User: What chemical problem does this site on a glutaredoxin domain-containing protein from Cyclophyllidea pose for an antibody Fv?

Target sequence: MDSRSFIEAKIAQRPILLIGKAYDPLSREVAQYLKNLDLNKGHNNIFEELYIDQRQDVSVIDTYIYHKWLTKCRTVPHLFIRGEYIAGGMDLIWLLRKGVLRKLLTNQCIC

Starting heavy (VH) and light (VL) chains: VH: EVQLVESGGGLVQPGGSLRLSCAASGFTIYWYNNNWVRQAPGKGLEWVSYIARFDGDTYYADSVKGRFTISRDNAKNSLYLQMNSLRAEDTAVYYCARSSGGFRLNRRSGTLDYWGQGTLVTVSS VL: DIVMTQSPLSLPVTPGEPASISCRSSQSLINSDGENELDWYLQKPGQSPQLLIYLASNQYSGVPDRFSGSGSGTDFTLKISRVEAEDVGVYYCMQGLSPPTFGQGTRLEIK

Here is the predicted structure of the unmutated complex.
């Protein structure tokens, strides 16, 4: 499976996907917030974290996301909800810190 | 595949009203800023309005403020432009267009990555 | 409003030759993240506009490699390394700061 197909499969696989880099403090902040929501409780596989910084194809993945969703180059994290790109980098941190992300998750009835 | 399809254009007299619709498919309009852009016959592109993703804040070009209203219906996945007090200079093809990228409080409009086919509005006596 | 000025307004080109289109803004387009909020669109005859280049220099997915963008601040350039017949149309630059504004357009024609 090529890098592009792999990423699309991950985006489709779970209602919430966070793509990040393990060394990145912004990626960790968003990941911790989402983990604290305990979304995978019971039988539901709602939330997945995907860290790309140790992958051989990290540059291909960065470039793919950058061009497809018109992001900033190599910016992480990236959040997808139900296959839709929501935000990345500082945009995503802003959504989190202003409480907009919580409203968004509630509005989408993420169960 | 992402598609945007405008409708509701036609001939209208000055001072009249018209409502344009844009049916979106292949994406959910709630997640994106969505825009109206117009092009007078033989002229360049002019941005008209956008409605922001999520909270739905609205923005207008000075030329249409107070006369045009952008709105959306998330259940129908559709964008609308209510045009009142129409003038001859409003004659144009009207496109709906989706914004992607840079959605910050700094009021970035985003990049217009998908456009509809356009609908013609003619304002004439 | 930020005024966008394109030159030339008409650009006849021999197929296979390079083309260059200039776009100048009345104020800097560098946003708070250091990116230039400048996009390039092509409107082919009888068609809707289509995205070519975003944030000054990033090639949109599916756009041929012969298209490239450059510049920063107030001065931007779109280059076509070898013009093909399918490149005929009107090229617009657009600044993405609020409120968005377009250049006047550059009509590219085959000699």
């Amino acid at each position: 499976m090529d890098s592009r197909s792999f990423i699309e499969a991950k985006i489709a696989q779970r209602p919430i996907l966070l793509i990040g880099k393990a060394y990145d403090p912004l990626s960790r902040e968003v990941a911790q917030y989402l983990k604290n929501l305990d979304l995978n409780k019971g039988h539901n596989n709602i939330f997945e974290e995907l860290y790309i910084d140790q992958r051989q194809d990290v540059s291909v993945i960065d470039t793919y996301i950058y061009h497809k969703w018109l992001t900033k180059c190599r910016t992480v994290p990236h959040l997808f909800i139900r296959g839709e790109y929501i935000a990345g980098g500082m945009d995503l941190i802003w959504l989190l810190r202003k409480g907009v992300l919580r409203k968004l998750l509630t509005n989408q009835c993420i169960c | 595949e992402v598609q945007l399809v405008e409708s509701g254009g036609g001939l209208v007299q000055p001072g009249g009203s018209l409502r344009l619709s844009c049916a979106a498919s292949g994406f959910t309009i709630y997640w994106y800023n969505n825009n109206w852009v117009r092009q007078a016959p033989g002229k360049g592109l002019e941005w008209v309005s956008y409605i922001a993703r999520f909270d739905g804040d609205t923005y207008y070009a000075d030329s249409v403020k107070g006369r045009f209203t952008i709105s959306r219906d998330n259940a129908k996945n559709s964008l609308y432009l209510q045009m009142n007090s129409l003038r001859a200079e409003d004659t144009a093809v009207y496109y709906c267009a989706r914004s992607s990228g840079g959605f910050r409080l700094n009021r970035r409009s985003g990049t217009l990555d998908y456009w509809g086919q356009g609908t013609l509005v003619t304002v004439s006596s | 409003d930020i005024v966008m000025t394109q030159s030339p307004l008409s650009l006849p080109v021999t197929p296979g030759e390079p083309a260059s289109i200039s776009c100048r803004s009345s104020q800097s387009l560098i946003n708070s993240d250091g990116e230039n909020e400048l996009d390039w669109y092509l409107q082919k005859p009888g068609q809707s506009p289509q995205l070519l280049i975003y944030l000054a220099s990033n090639q949109y997915s599916g756009v041929p490699d012969r298209f490239s963008g450059s510049g920063s601040g107030t001065d931007f350039t779109l280059k076509i390394s070898r013009v093909e017949a399918e490149d005929v149309g009107v090229y617009y630059c657009m600044q993405g700061l609020s409120p968005p504004t377009f250049g006047q357009g550059t009509r590219l024609e085959i000699k």

Expert: The binder must cover greasy side chains, such as the target's Leu70, Trp94 and Leu104, while accommodating charged ones, such as its Lys72 and Glu84. Every structure and binding outcome here comes from computation, with nothing measured experimentally. Numbering is sequential along each chain.

User: The first trial is heavy L105E in CDR-H3, where the leucine rests against target Trp94. Is it expected to increase affinity?

Expert: Yes, an increase is expected, and this becomes the parent sequence. The glutamate only grazes target Asp91 and Trp94, so its own contacts explain little. The benefit may come from elsewhere, as light Asp33 reaches target Met90 and light Glu35 meets target Tyr66.

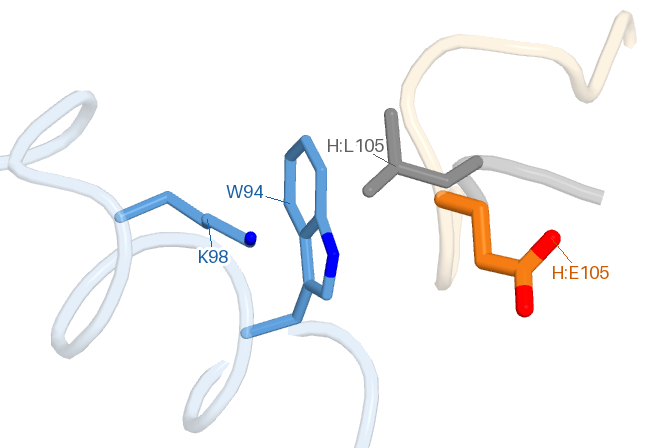
Heavy L105E near target Trp94 and Lys98, with the old side chain gray, the new one orange and target residues blue. Dashes in these pictures mark polar contacts in a single prediction; the text counts only contacts that most of the models share.

User: Heavy Ser100, also in CDR-H3, sits against target Leu70. Does S100D strengthen the predicted hold?

Expert: No, predicted binding gets weaker, so serine stays. Aspartate makes little contact with Leu70, probably because a charge is costly to bury against hydrocarbon.

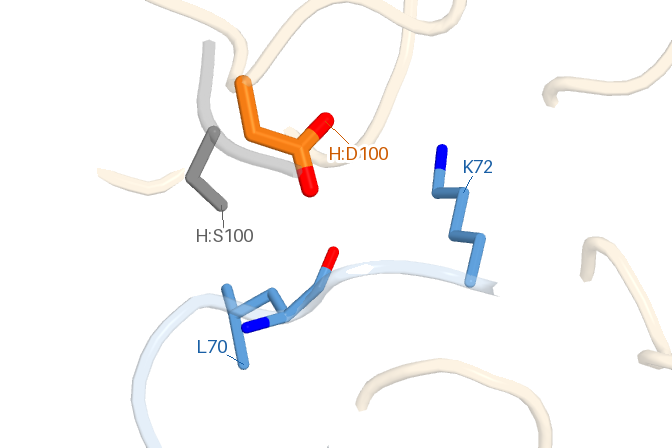
Heavy S100D with target Leu70 and Lys72.

User: Heavy Trp31 in CDR-H1 contacts target Ile81, Glu84, Ile86, Leu104 and Gln108. Would W31Y count as affinity-maturing?

Expert: Yes, it is predicted to mature affinity and joins the parent sequence. Tyrosine gives up Ile81 but still packs against Glu84, Ile86 and Leu104, and it hydrogen-bonds to Gln108. A ring with a polar tip seems to suit this mixed surface.

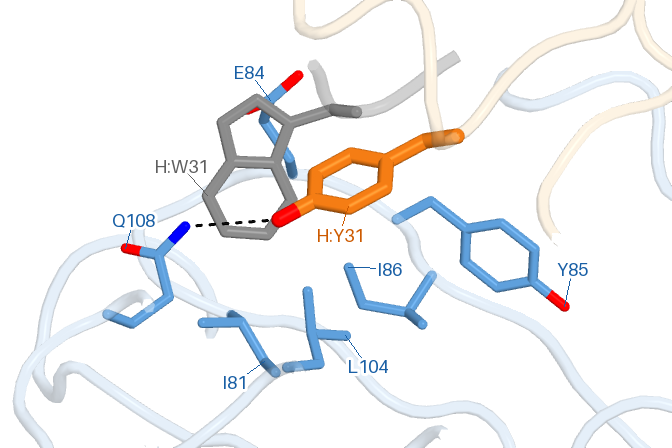
Heavy W31Y among target Ile81, Glu84, Ile86, Leu104 and Gln108.

User: Heavy Phe103 in CDR-H3 lies against target Asp91, Trp94 and Leu95, its backbone hydrogen-bonding to Asp91. Is F103S expected to raise affinity?

Expert: No change is expected, and the parent sequence stands. Serine hydrogen-bonds to Asp91, and light Asp33 gains a salt bridge with target Lys72, perhaps offsetting the lost packing.

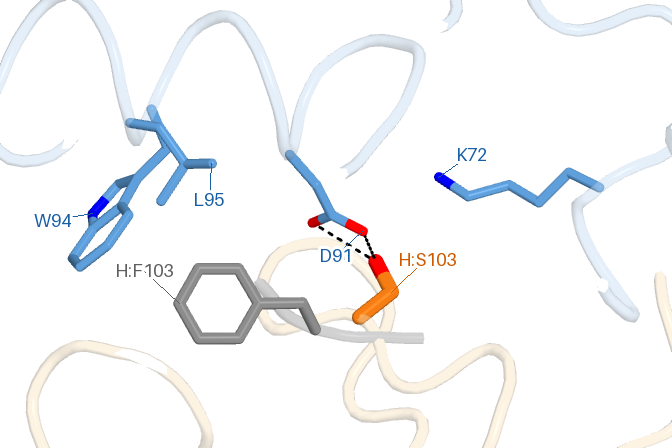
Heavy F103S with target Lys72, Asp91, Trp94 and Leu95.

User: Heavy Thr111 in CDR-H3 touches target Leu70. Does T111S tighten the modelled binding?

Expert: No, modelled binding weakens, so threonine stays. Serine hardly reaches Leu70, suggesting that threonine's methyl group supplies useful packing.

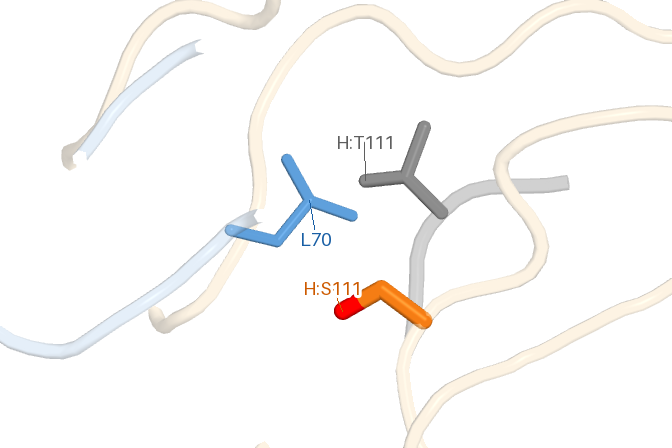
Heavy T111S beside target Leu70.

User: Nearby, heavy Asp113 also leans on target Leu70. Would D113H be a maturing mutation?

Expert: No, it erodes predicted affinity and is dropped. Histidine still meets Leu70. Light Tyr54 loses its packing against target His67, but that also happens with F103S, so the cause is unclear.

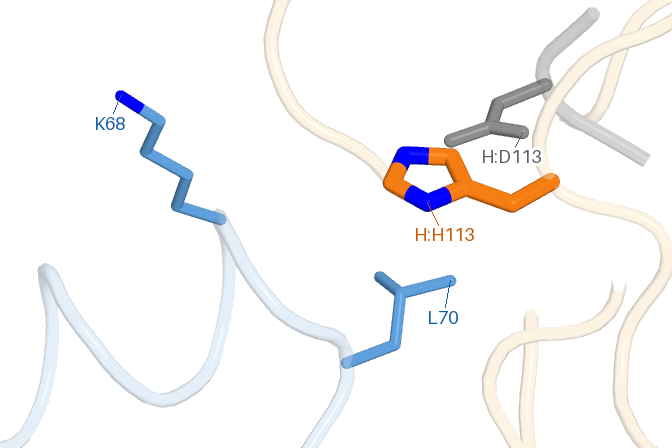
Heavy D113H with target Lys68 and Leu70.

User: Heavy Tyr31 now covers target Glu84, Ile86 and Leu104 and bonds to Gln108. Is Y31T expected to increase affinity?

Expert: No, a decrease is expected, and tyrosine remains. Threonine just brushes Glu84 and Ile86. It is probably too short to span a patch that both aromatic residues cover.

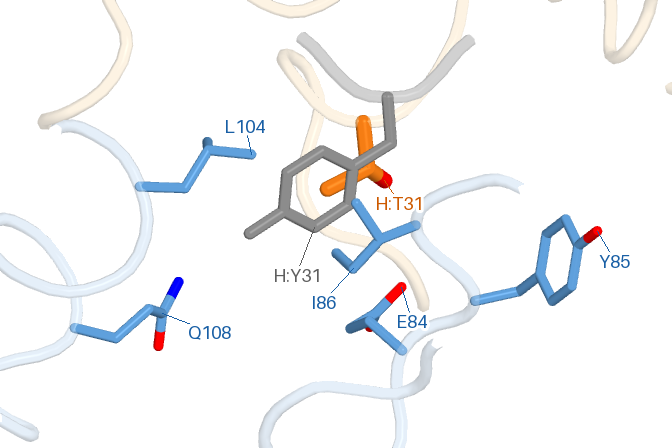
Heavy Y31T among target Glu84, Ile86, Leu104 and Gln108.

User: Light Asp33 in CDR-L1 only skims target Lys72 and Cys73 in the parent sequence. Does D33S strengthen the computed interaction?

Expert: No, computed binding stays roughly where it is, so the mutation is not kept. Serine hydrogen-bonds to Lys72, but an exposed bond may gain little over one to water.

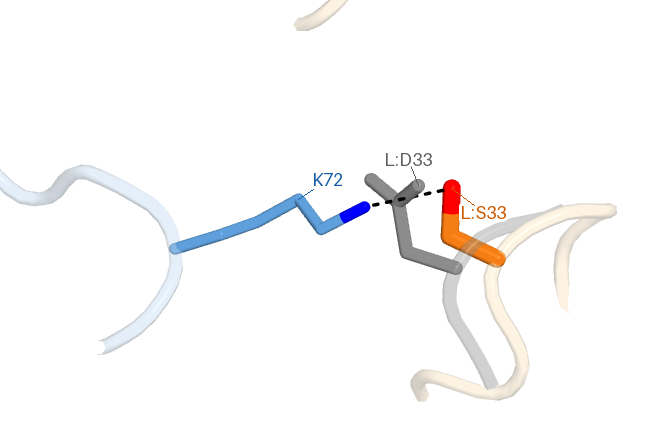
Light D33S near target Lys72, with the old binder laid onto the new pose.

User: Heavy Arg104 in CDR-H3 rests on target Trp94, with a backbone hydrogen bond to target Asp91. Would R104L mature affinity?

Expert: Yes, predicted affinity improves, and the parent sequence takes it up. Leucine keeps the backbone bond and nestles against target Asp91, Trp94 and Leu95. A compact nonpolar side chain likely fits this helix face better than a long charged one.

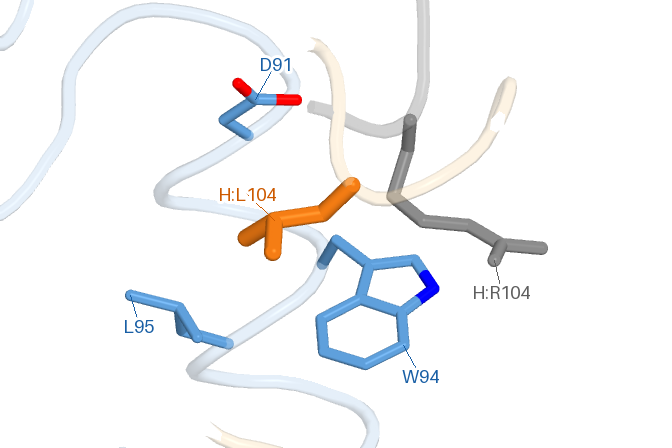
Heavy R104L against target Asp91, Trp94 and Leu95.

User: Light Glu35 in CDR-L1 has only faint contact with target Tyr66 and Lys72. Is E35N expected to raise affinity?

Expert: No change is expected, so glutamate stays. Asparagine merely grazes Lys72, and neither residue appears to contribute much in this setting.

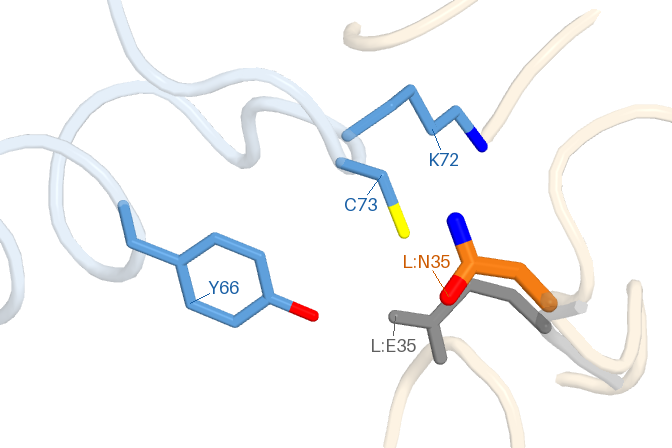
Light E35N with target Tyr66, Lys72 and Cys73.

User: The next trial pairs heavy F103S with light E35N. Heavy Phe103 now lies against target Lys72, which light Glu35 skims along with target Tyr66. Does the pair strengthen the predicted hold?

Expert: Yes, predicted binding strengthens, and both enter the parent sequence. Heavy Ser103 lightly touches target Asp91, while light Asn35 hydrogen-bonds to the Lys72 backbone. Removing the ring may let asparagine settle there. Each mutation is neutral in its own trial, but F103S is tested alone only before heavy R104L, so cooperation remains an inference.

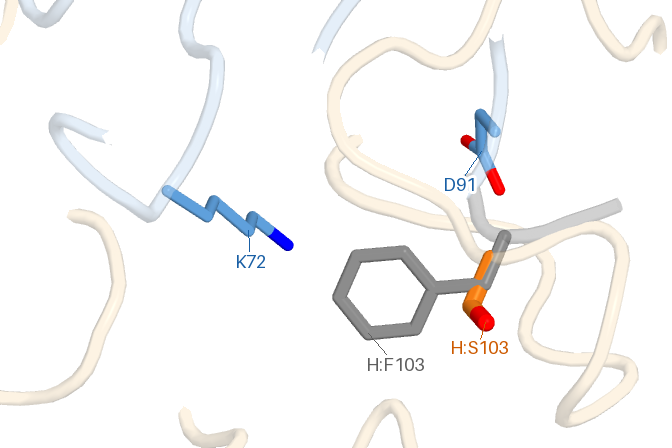
Heavy F103S, from the paired trial, with target Lys72 and Asp91.

User: Heavy Gly101 in CDR-H3 makes slight contact with target Leu70 and Lys72. Would G101P be affinity-maturing?

Expert: No, predicted affinity falls sharply, and glycine stays. Proline packs against target Tyr85, which does not explain the loss. Its ring may forbid a backbone shape that the loop needs.

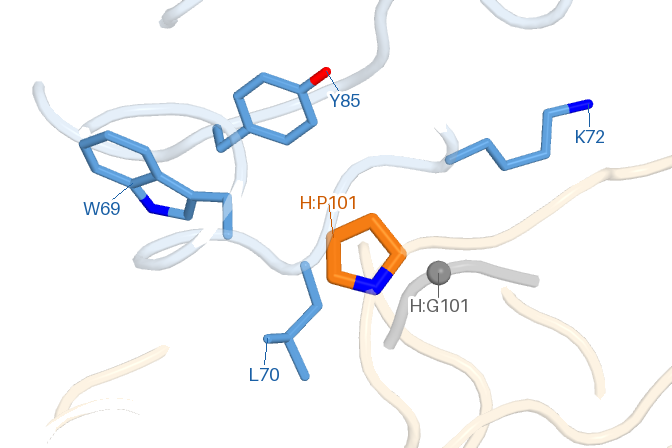
Heavy G101P among target Trp69, Leu70, Lys72 and Tyr85.

User: Heavy Asp55 in CDR-H2 sits against target Trp94. Is D55E expected to increase affinity?

Expert: No change is expected, and aspartate stays. Glutamate trades Trp94 for contact with target Val100 and a salt bridge to target Lys103, apparently an even exchange.

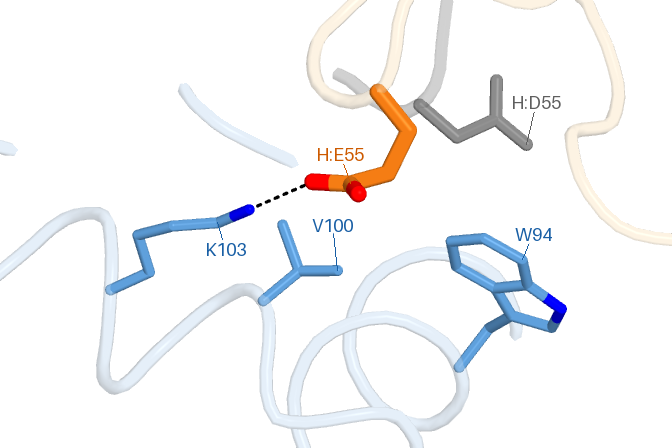
Heavy D55E with target Trp94, Val100 and Lys103.

User: Heavy Gly102 in CDR-H3 grazes target Asp91, while heavy Thr111 touches target Leu70 and hydrogen-bonds to target Lys72. Do G102R and T111I together strengthen modelled binding?

Expert: No, modelled binding gets weaker, and neither is kept. Arginine bonds to the backbone of target Ile86, while isoleucine keeps the Leu70 contact but loses the bond to Lys72. That loss or crowding by arginine could be responsible, and the trial cannot separate them.

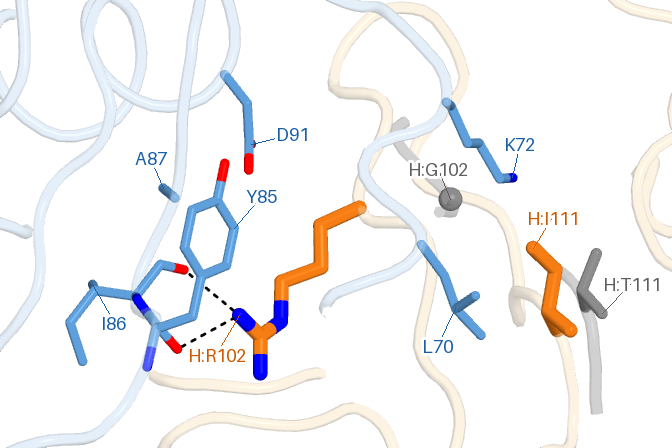
Heavy G102R and T111I with target Leu70, Lys72, Ile86 and Asp91.

User: Which design comes out best overall?

Expert: The one carrying heavy W31Y, F103S, R104L and L105E with light E35N. It is predicted to bind far better than the starting design, with a confidently modelled interface.

Final sequences: VH: EVQLVESGGGLVQPGGSLRLSCAASGFTIYYYNNNWVRQAPGKGLEWVSYIARFDGDTYYADSVKGRFTISRDNAKNSLYLQMNSLRAEDTAVYYCARSSGGSLENRRSGTLDYWGQGTLVTVSS VL: DIVMTQSPLSLPVTPGEPASISCRSSQSLINSDGNNELDWYLQKPGQSPQLLIYLASNQYSGVPDRFSGSGSGTDFTLKISRVEAEDVGVYYCMQGLSPPTFGQGTRLEIK

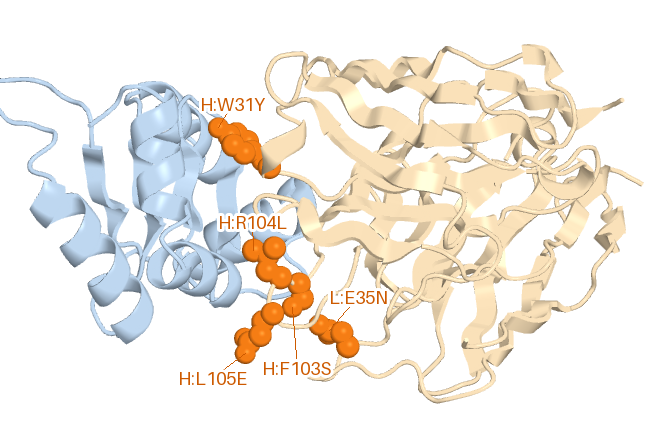
The final complex, with the target pale blue, the binder pale orange and side chains that differ from the start as orange spheres.

User: What does this target want from a binder?

Expert: The predictions favor tyrosine at heavy 31, spanning target Glu84, Ile86 and Leu104 and bonding to Gln108, and leucine at heavy 104, against target Trp94 and Leu95. Heavy Phe54 adds nonpolar cover nearby, though no trial varies it.

Around target Leu70, they favor small uncharged residues, heavy Ser100 and Thr111, alongside light Tyr54 and Tyr60. Target Lys72 takes polar partners: heavy Thr111, light Glu37 and light Asn35, the last favored together with heavy Ser103. Glutamate is preferred to leucine at heavy 105, for uncertain reasons.

In the heavy chain, the predictions argue against aspartate at 100, shrinking 31 to threonine or 111 to serine, histidine at 113, G102R paired with T111I and, above all, proline at 101. A new hydrogen bond or salt bridge does not by itself ensure a predicted gain.